Biochemist: The target is a bacterial type II toxin-antitoxin system HicB family antitoxin.

Target sequence: MPDLPAYAYRTSWSDRDGECVATCDEIPGLSGLAPTPGRAIEELEVTIRAWLDYLAAHGLPVPPPSAVPFRRHER

Starting binder: MRRVEEFFRELEEIAERGRSEETKAEMLRLVDEFAEEIPADDEEARRFIKSVKRFIRAYADGKVDLLRELLYFAVARLVFLLRYAAEN

Here is the predicted structure of the unmutated complex.
Amino acid sequence: MPDLPAYAYRTSWSDRDGECVATCDEIPGLSGLAPTPGRAIEELEVTIRAWLDYLAAHGLPVPPPSAVPFRRHER
Amino acid sequence: MRRVEEFFRELEEIAERGRSEETKAEMLRLVDEFAEEIPADDEEARRFIKSVKRFIRAYADGKVDLLRELLYFAVARLVFLLRYAAEN
Repeated sequence: MPDLPAYAYRTSWSDRDGECVATCDEIPGLSGLAPTPGRAIEELEVTIRAWLDYLAAHGLPVPPPSAVPFRRHER
Repeated sequence: MRRVEEFFRELEEIAERGRSEETKAEMLRLVDEFAEEIPADDEEARRFIKSVKRFIRAYADGKVDLLRELLYFAVARLVFLLRYAAEN
């Protein structure tokens, strides 16, 4: 079981979905949704683990964490 | 299993026609039709449906390039969640 890379998570509220949405910069197509930001990140992490397992099983490269110069402001 | 491939093929064919409000609406409608099989109390599957629709909108709006592997993964996971919930 590989540990997840240190991906850059963001959370926000979605009026359309009526839930909090978590995304990560490295995999822009994936998101997790839940009533709270922390739960949304947990949902996203479950999906990311499944996606990385899929990539590994198919011999595809795992996205590395972003090399971001000093951005600290998540919101 | 054949349902996963059939659903993925239908979504892929729509996406291959290009990014437009028409193809976006078609893909979202197809997901909604598939979601009609989700039990009302299966919150995990309902949330994942929302995430698939967000992916489709992001793709159609040009914010995400086509990731065929990611689309196939999302469809396969959705079908798995529906089957698992129905069996348990």

Structural biologist: Every structure and outcome here comes from computation, and none from a measurement of binding.

Biochemist: Does proline in place of the binder's Asp41 weaken or strengthen its grip?

Structural biologist: It strengthens the predicted grip, so this design becomes the reference. Neither residue makes steady contact with the target from this loop, but the binder's Ser51 gains hydrogen bonds to target Ser31, including its backbone. Proline restricts backbone motion and may help position the neighbouring helix 3, though that is an inference.

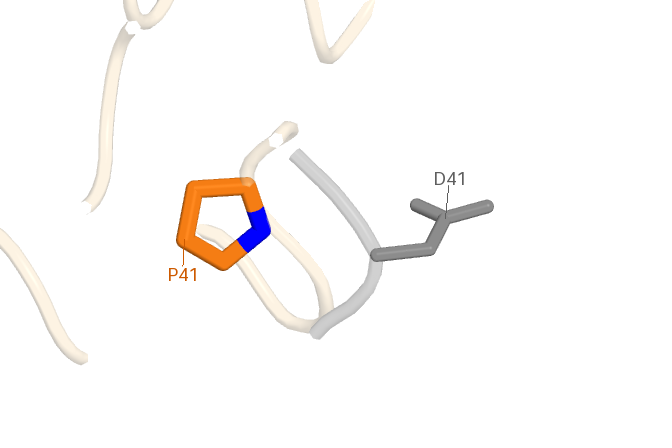
Proline (orange) in place of Asp41 (gray), with the old binder laid onto the new pose; target residues, blue in close-ups, are too distant to appear. Each close-up shows one of several predicted models, with close polar atoms joined by dashes; the discussion ignores those that don't recur across predictions.

Biochemist: What happens to binding when the binder carries methionine in place of Phe73?

Structural biologist: Predicted binding deteriorates sharply. From helix 4, phenylalanine packs against target Thr47, Ala50, Trp51 and Tyr54, while methionine finds no lasting contact. The binder's hydrogen bonds from Ser51 to target Ser31 and from Glu69 to target Tyr54 also disappear. This largely nonpolar patch seems to need a broad, rigid ring.

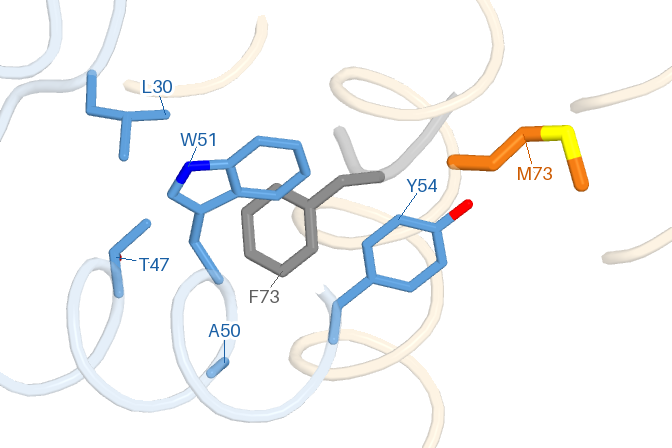
Methionine in place of Phe73, with target Leu30, Thr47, Ala50, Trp51 and Tyr54.

Biochemist: How does tyrosine in place of the binder's Glu69 change binding?

Structural biologist: It erodes predicted binding. Glu69, on helix 4, hydrogen-bonds to target Tyr54 and rests against that residue and Leu60. Tyrosine keeps none of this, and the pose shifts. Binder Tyr72 now meets target Trp51, but Ser51 loses its bonds to target Ser31, and Leu70 leaves target Gly29.

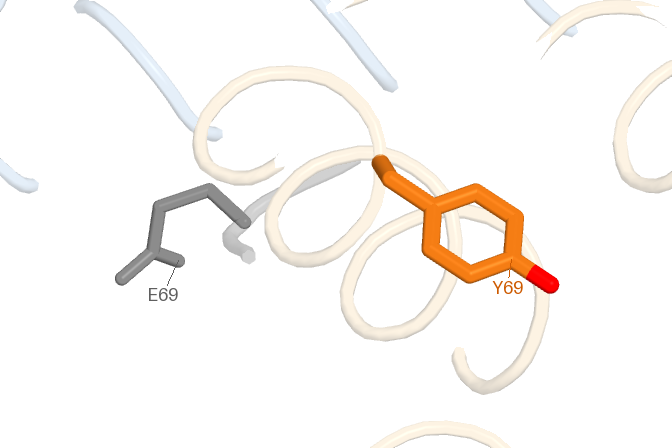
Tyrosine in place of Glu69, with the old binder laid onto the new pose and no target residue in range.

Biochemist: Is the grip weaker or stronger with glutamine in place of the binder's Arg77?

Structural biologist: Much weaker, in the prediction. This helix 4 arginine only grazes target Val46, Thr47 and Ala50, and glutamine brushes just Ala50. The binder's Ser51 and Glu69 lose their hydrogen bonds as well. Arginine's reach or charge may matter, but such light contacts hardly explain so large a drop.

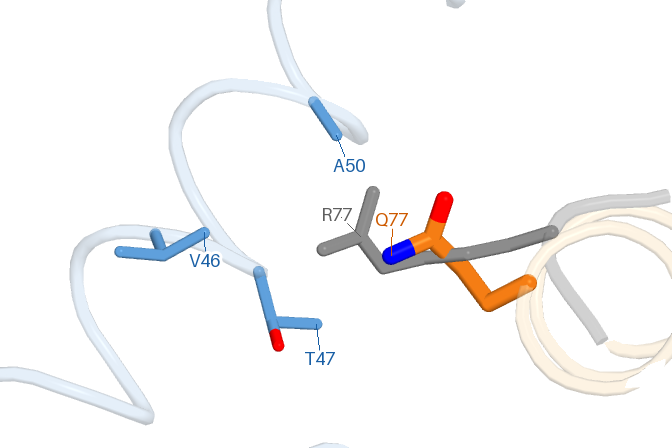
Glutamine in place of Arg77, with target Val46, Thr47 and Ala50.

Biochemist: What happens with phenylalanine in place of the binder's Glu69?

Structural biologist: Predicted binding deteriorates greatly. As with tyrosine, the contacts with target Tyr54 and Leu60 vanish and the pose moves, bringing binder Tyr72 against target Leu30 and Trp51. Binder Glu43 also ends up near the like charge of target Glu19. Both results suggest that a flexible hydrogen-bond acceptor suits position 69 better than a ring.

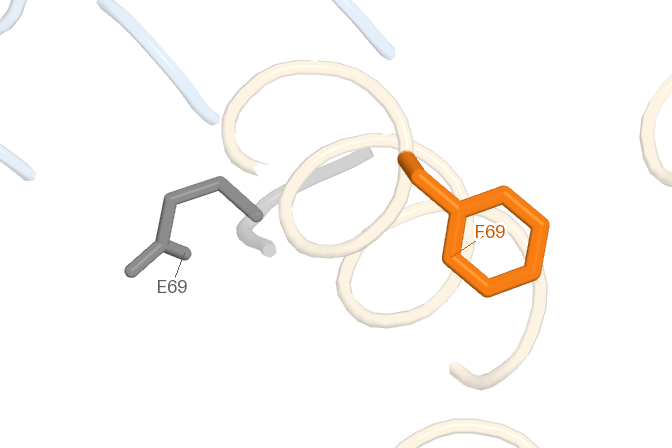
Phenylalanine in place of Glu69, with the old binder laid onto the new pose and no target residue in range.

Biochemist: What does lysine in place of the binder's Phe55 do?

Structural biologist: It severely erodes predicted binding. Phe55, on helix 3, lies against target Gly29, where the lack of a side chain lets a ring approach the backbone. With lysine, the complex cannot be modelled with confidence, so I can only suspect that a flexible, charged chain fits poorly there.

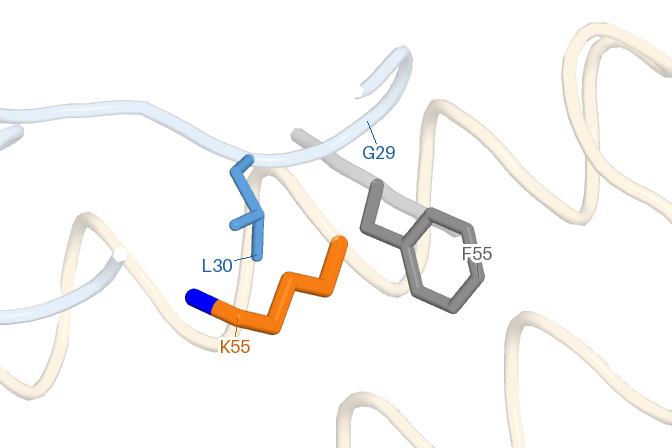
Lysine in place of Phe55, with target Gly29 and Leu30.

Biochemist: Does tryptophan in place of the binder's Tyr72 loosen or tighten the grip?

Structural biologist: It loosens the predicted grip. Both rings pack against target Tyr54 from helix 4, so the contacts do not account for the difference.

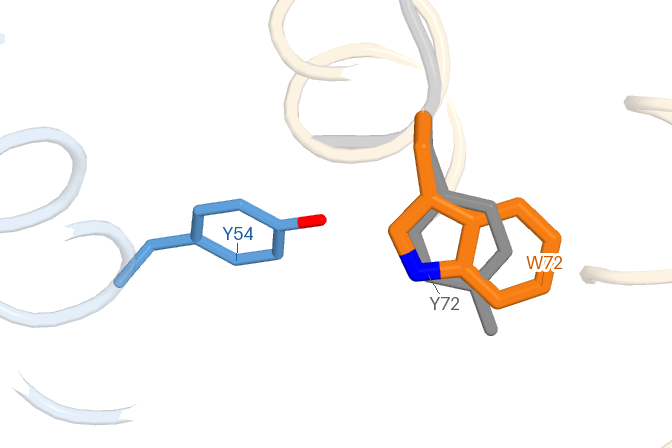
Tryptophan in place of Tyr72, with target Tyr54.

Biochemist: What happens to binding with glutamate in place of the binder's Leu70?

Structural biologist: It is predicted to deteriorate heavily. Leucine, on helix 4, nestles against target Gly29, Leu30 and Trp51, whereas glutamate merely skims Trp51. The hydrogen bonds from binder Ser51 and Glu69 go too. A carboxylate probably gives up water at this greasy surface and gets little in return.

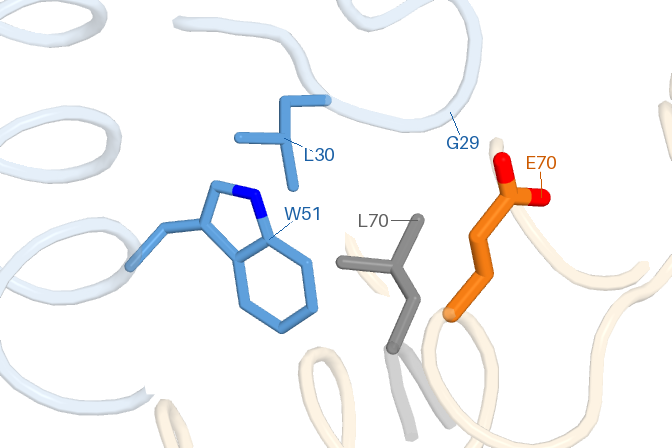
Glutamate in place of Leu70, with target Gly29, Leu30 and Trp51.

Biochemist: How does serine in place of the binder's Tyr72 change binding?

Structural biologist: It erodes modelled binding. Serine trades packing against target Tyr54 for a hydrogen bond to it. Elsewhere, binder Arg47 reaches target Ala34, Arg54 leaves target Leu33, and Glu44 approaches the like-charged target Glu43. With tryptophan also falling short, tyrosine may offer the best size and shape of those tried.

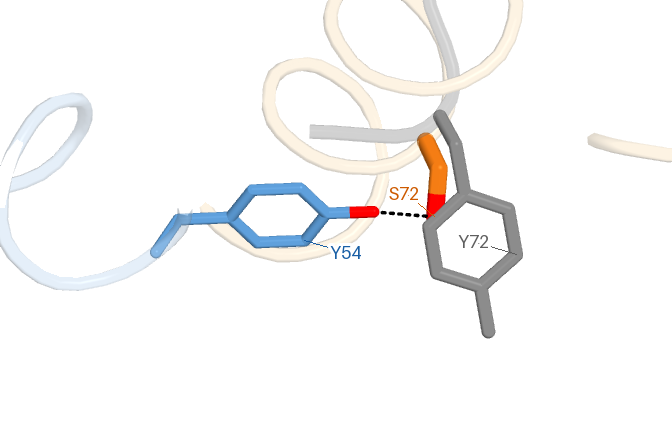
Serine in place of Tyr72, with target Tyr54.

Biochemist: Does tyrosine in place of the binder's Arg77 weaken or strengthen the grip?

Structural biologist: It greatly weakens the predicted grip. Tyrosine sits more firmly against target Val46 and Ala50 than arginine does, yet binder Ser51 and Glu69 lose their hydrogen bonds, as in the glutamine round. Both swaps remove a long, positive side chain, which may count for more than local packing.

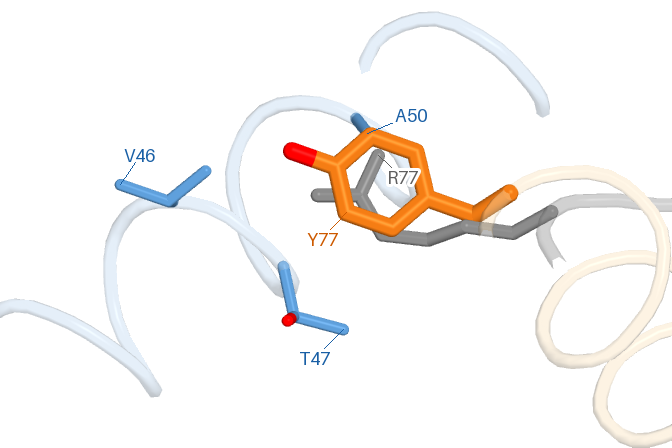
Tyrosine in place of Arg77, with target Val46, Thr47 and Ala50.

Biochemist: What happens when the binder carries aspartate in place of Glu44?

Structural biologist: Binding probably deteriorates, going by the prediction. Glu44, on helix 3, has no regular partner on the target. Aspartate lies near target Glu43, where the negative charges may repel, and binder Ser51 lets go of target Ser31. Aspartate also tends to support a helix less well.

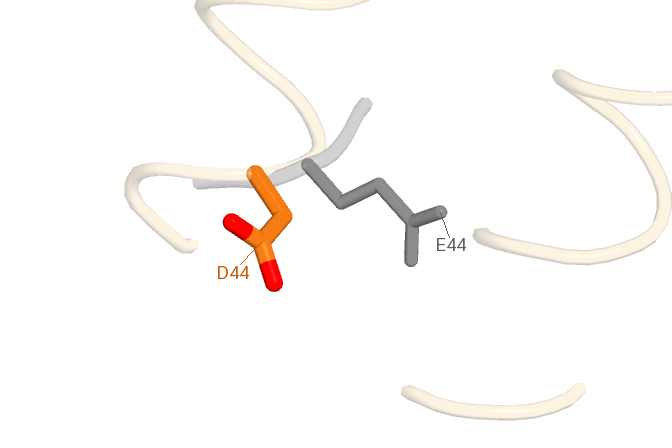
Aspartate in place of Glu44, with no target residue close enough to draw.

Biochemist: Briefly, how does tryptophan in place of the binder's Arg54 affect binding?

Structural biologist: It erodes predicted binding by a wide margin. From helix 3, arginine forms a salt bridge with target Asp17 and lies across Val21 and Leu33. Tryptophan touches target Val21 and Ser31 but cannot pair with the acid, and binder Ser51 and Glu69 lose their hydrogen bonds. The site appears to favor a long nonpolar stem with a positive tip.

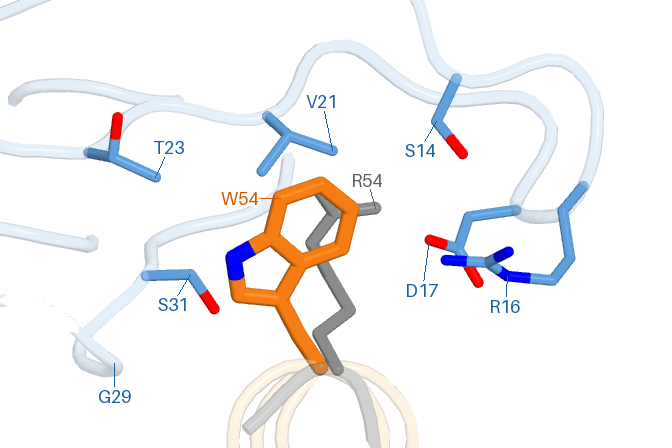
Tryptophan in place of Arg54, with target residues including Asp17, Val21 and Ser31.

Biochemist: Is the grip weaker or stronger with histidine in place of the binder's Ala74?

Structural biologist: Stronger, as predicted, and this design becomes the reference, with Pro41 retained. Alanine makes no steady contact from helix 4, while histidine reaches the backbone of target Gly29 and hydrogen-bonds to it. Binder Val64 gains packing against Gly29, and Phe73 against target Leu30. Binder Ser51 keeps only its backbone bond to target Ser31. Better anchoring of this target loop plausibly outweighs that loss.

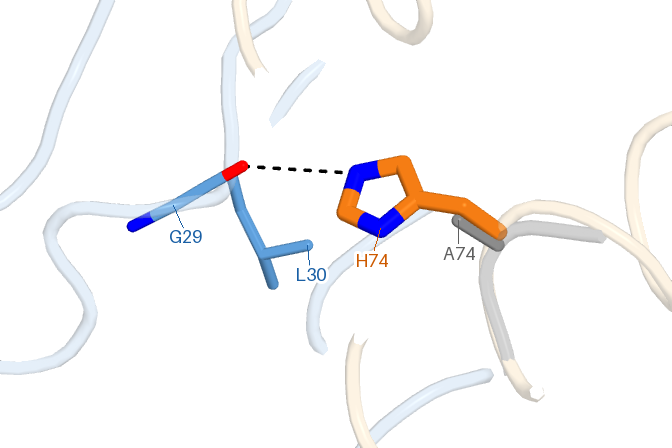
Histidine in place of Ala74, with target Gly29 and Leu30.

Biochemist: What happens to binding with leucine in place of the binder's Phe48?

Structural biologist: It is expected to deteriorate. Phe48, on helix 3, makes only glancing contact with target Thr47, and leucine makes nothing steady. Binder Ser51 also parts from target Ser31, and Val64 from target Gly29, so the larger ring may help by supporting the binding face.

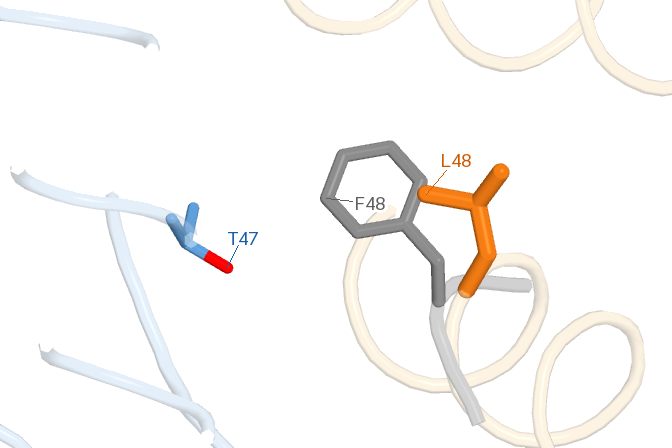
Leucine in place of Phe48, with target Thr47.

Biochemist: How does isoleucine in place of the binder's Val79 change binding?

Structural biologist: It erodes computed binding. Neither residue engages the target from this spot on helix 4, and the only contact change is binder Arg47 meeting target Pro35. That leaves the decline unexplained.

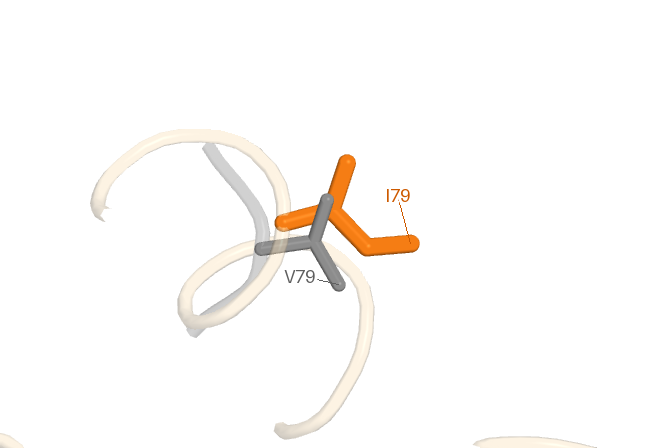
Isoleucine in place of Val79, with no target residue close enough to draw.

Biochemist: Does asparagine in place of the binder's Phe73 weaken or strengthen the grip?

Structural biologist: It weakens the predicted grip drastically. Phenylalanine now spans target Leu30, Thr47, Ala50, Trp51 and Tyr54. Asparagine keeps only Trp51, adding a hydrogen bond to its backbone, while binder Ser51, Val64 and Glu69 lose contacts. As with methionine, the missing aromatic surface is the likely cause.

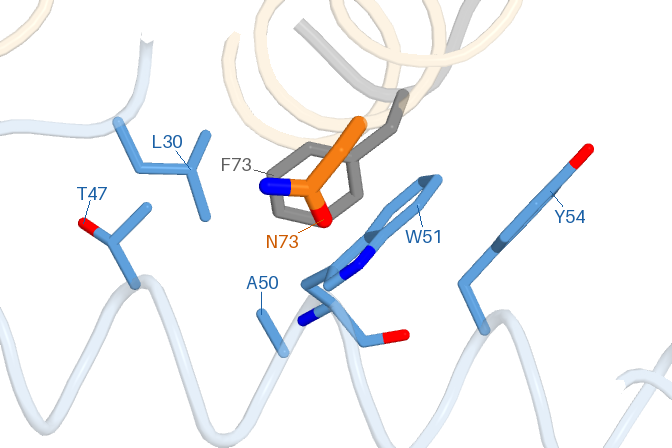
Asparagine in place of Phe73, with target Leu30, Thr47, Ala50, Trp51 and Tyr54.

Biochemist: What happens with histidine in place of the binder's Phe55?

Structural biologist: Predicted binding deteriorates steeply. Histidine still lies against target Gly29, and binder Ser51 regains a hydrogen bond to target Ser31. However, binder Val64 and His74 both lose hold of Gly29. A smaller, more polar ring may seat that loop less well.

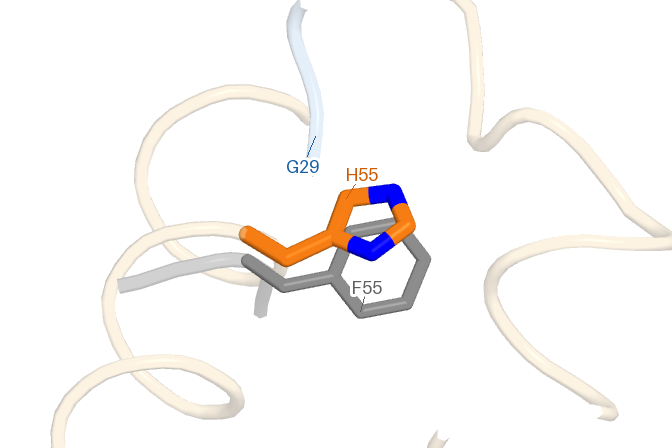
Histidine in place of Phe55, with target Gly29.

Biochemist: In short, what does methionine in place of the binder's Phe55 do to binding?

Structural biologist: It erodes predicted binding substantially. Methionine also touches target Gly29, but binder Ser51 comes away from target Ser31, Val64 from Gly29, and Glu69 from target Leu60. Taken with lysine and histidine, this suggests that the position needs a side chain that is both flat and nonpolar.

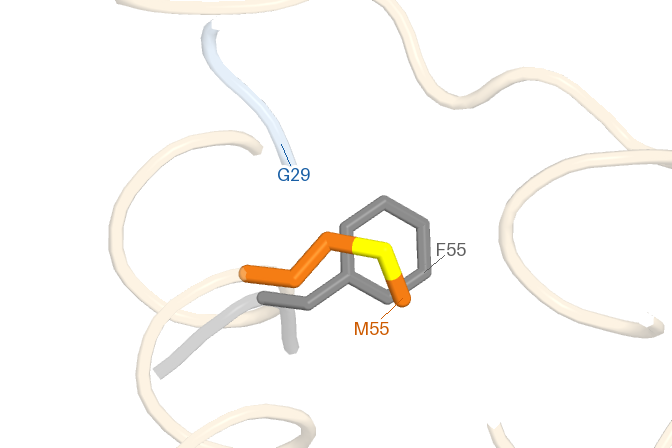
Methionine in place of Phe55, with target Gly29.

Biochemist: Which design comes out best overall?

Structural biologist: The one with proline in place of Asp41 and histidine in place of Ala74. It is predicted to bind far better than the starting binder, and its interface is modelled with confidence.

Final binder: MRRVEEFFRELEEIAERGRSEETKAEMLRLVDEFAEEIPAPDEEARRFIKSVKRFIRAYADGKVDLLRELLYFHVARLVFLLRYAAEN

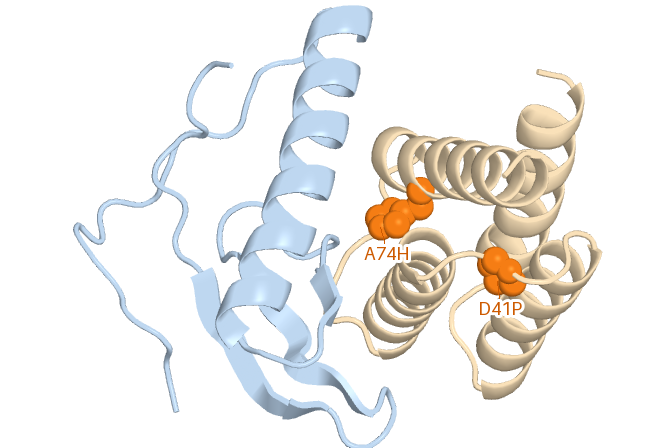
The whole final complex, with the target pale blue, the binder pale orange, and Pro41 and His74 as orange spheres.

Biochemist: So what does this target want from a binder?

Structural biologist: The predictions favor a nonpolar centre, with binder Phe73 and Leu70 against target Leu30 and Trp51, and Phe55 on target Gly29. Around it they favor hydrogen bonds: binder His74 to the backbone of Gly29, Ser51 to the backbone of target Ser31, and Glu69 to target Tyr54, which binder Tyr72 also packs against.

Positive side chains suit target Asp17 and Glu19. The binder's Arg47, Lys50, Arg54 and Arg57 form salt bridges there, though only Arg54 is tested by a swap. The predictions also favor the binder's Pro41, Glu44, Phe48, Arg77 and Val79, despite their modest or absent contacts.

They argue against giving up phenylalanine at binder positions 55 and 73, putting an acid at 70, or putting aromatic rings at 54, 69 or 77. A new local contact seldom appears to be worth it when the rest of the interface loosens.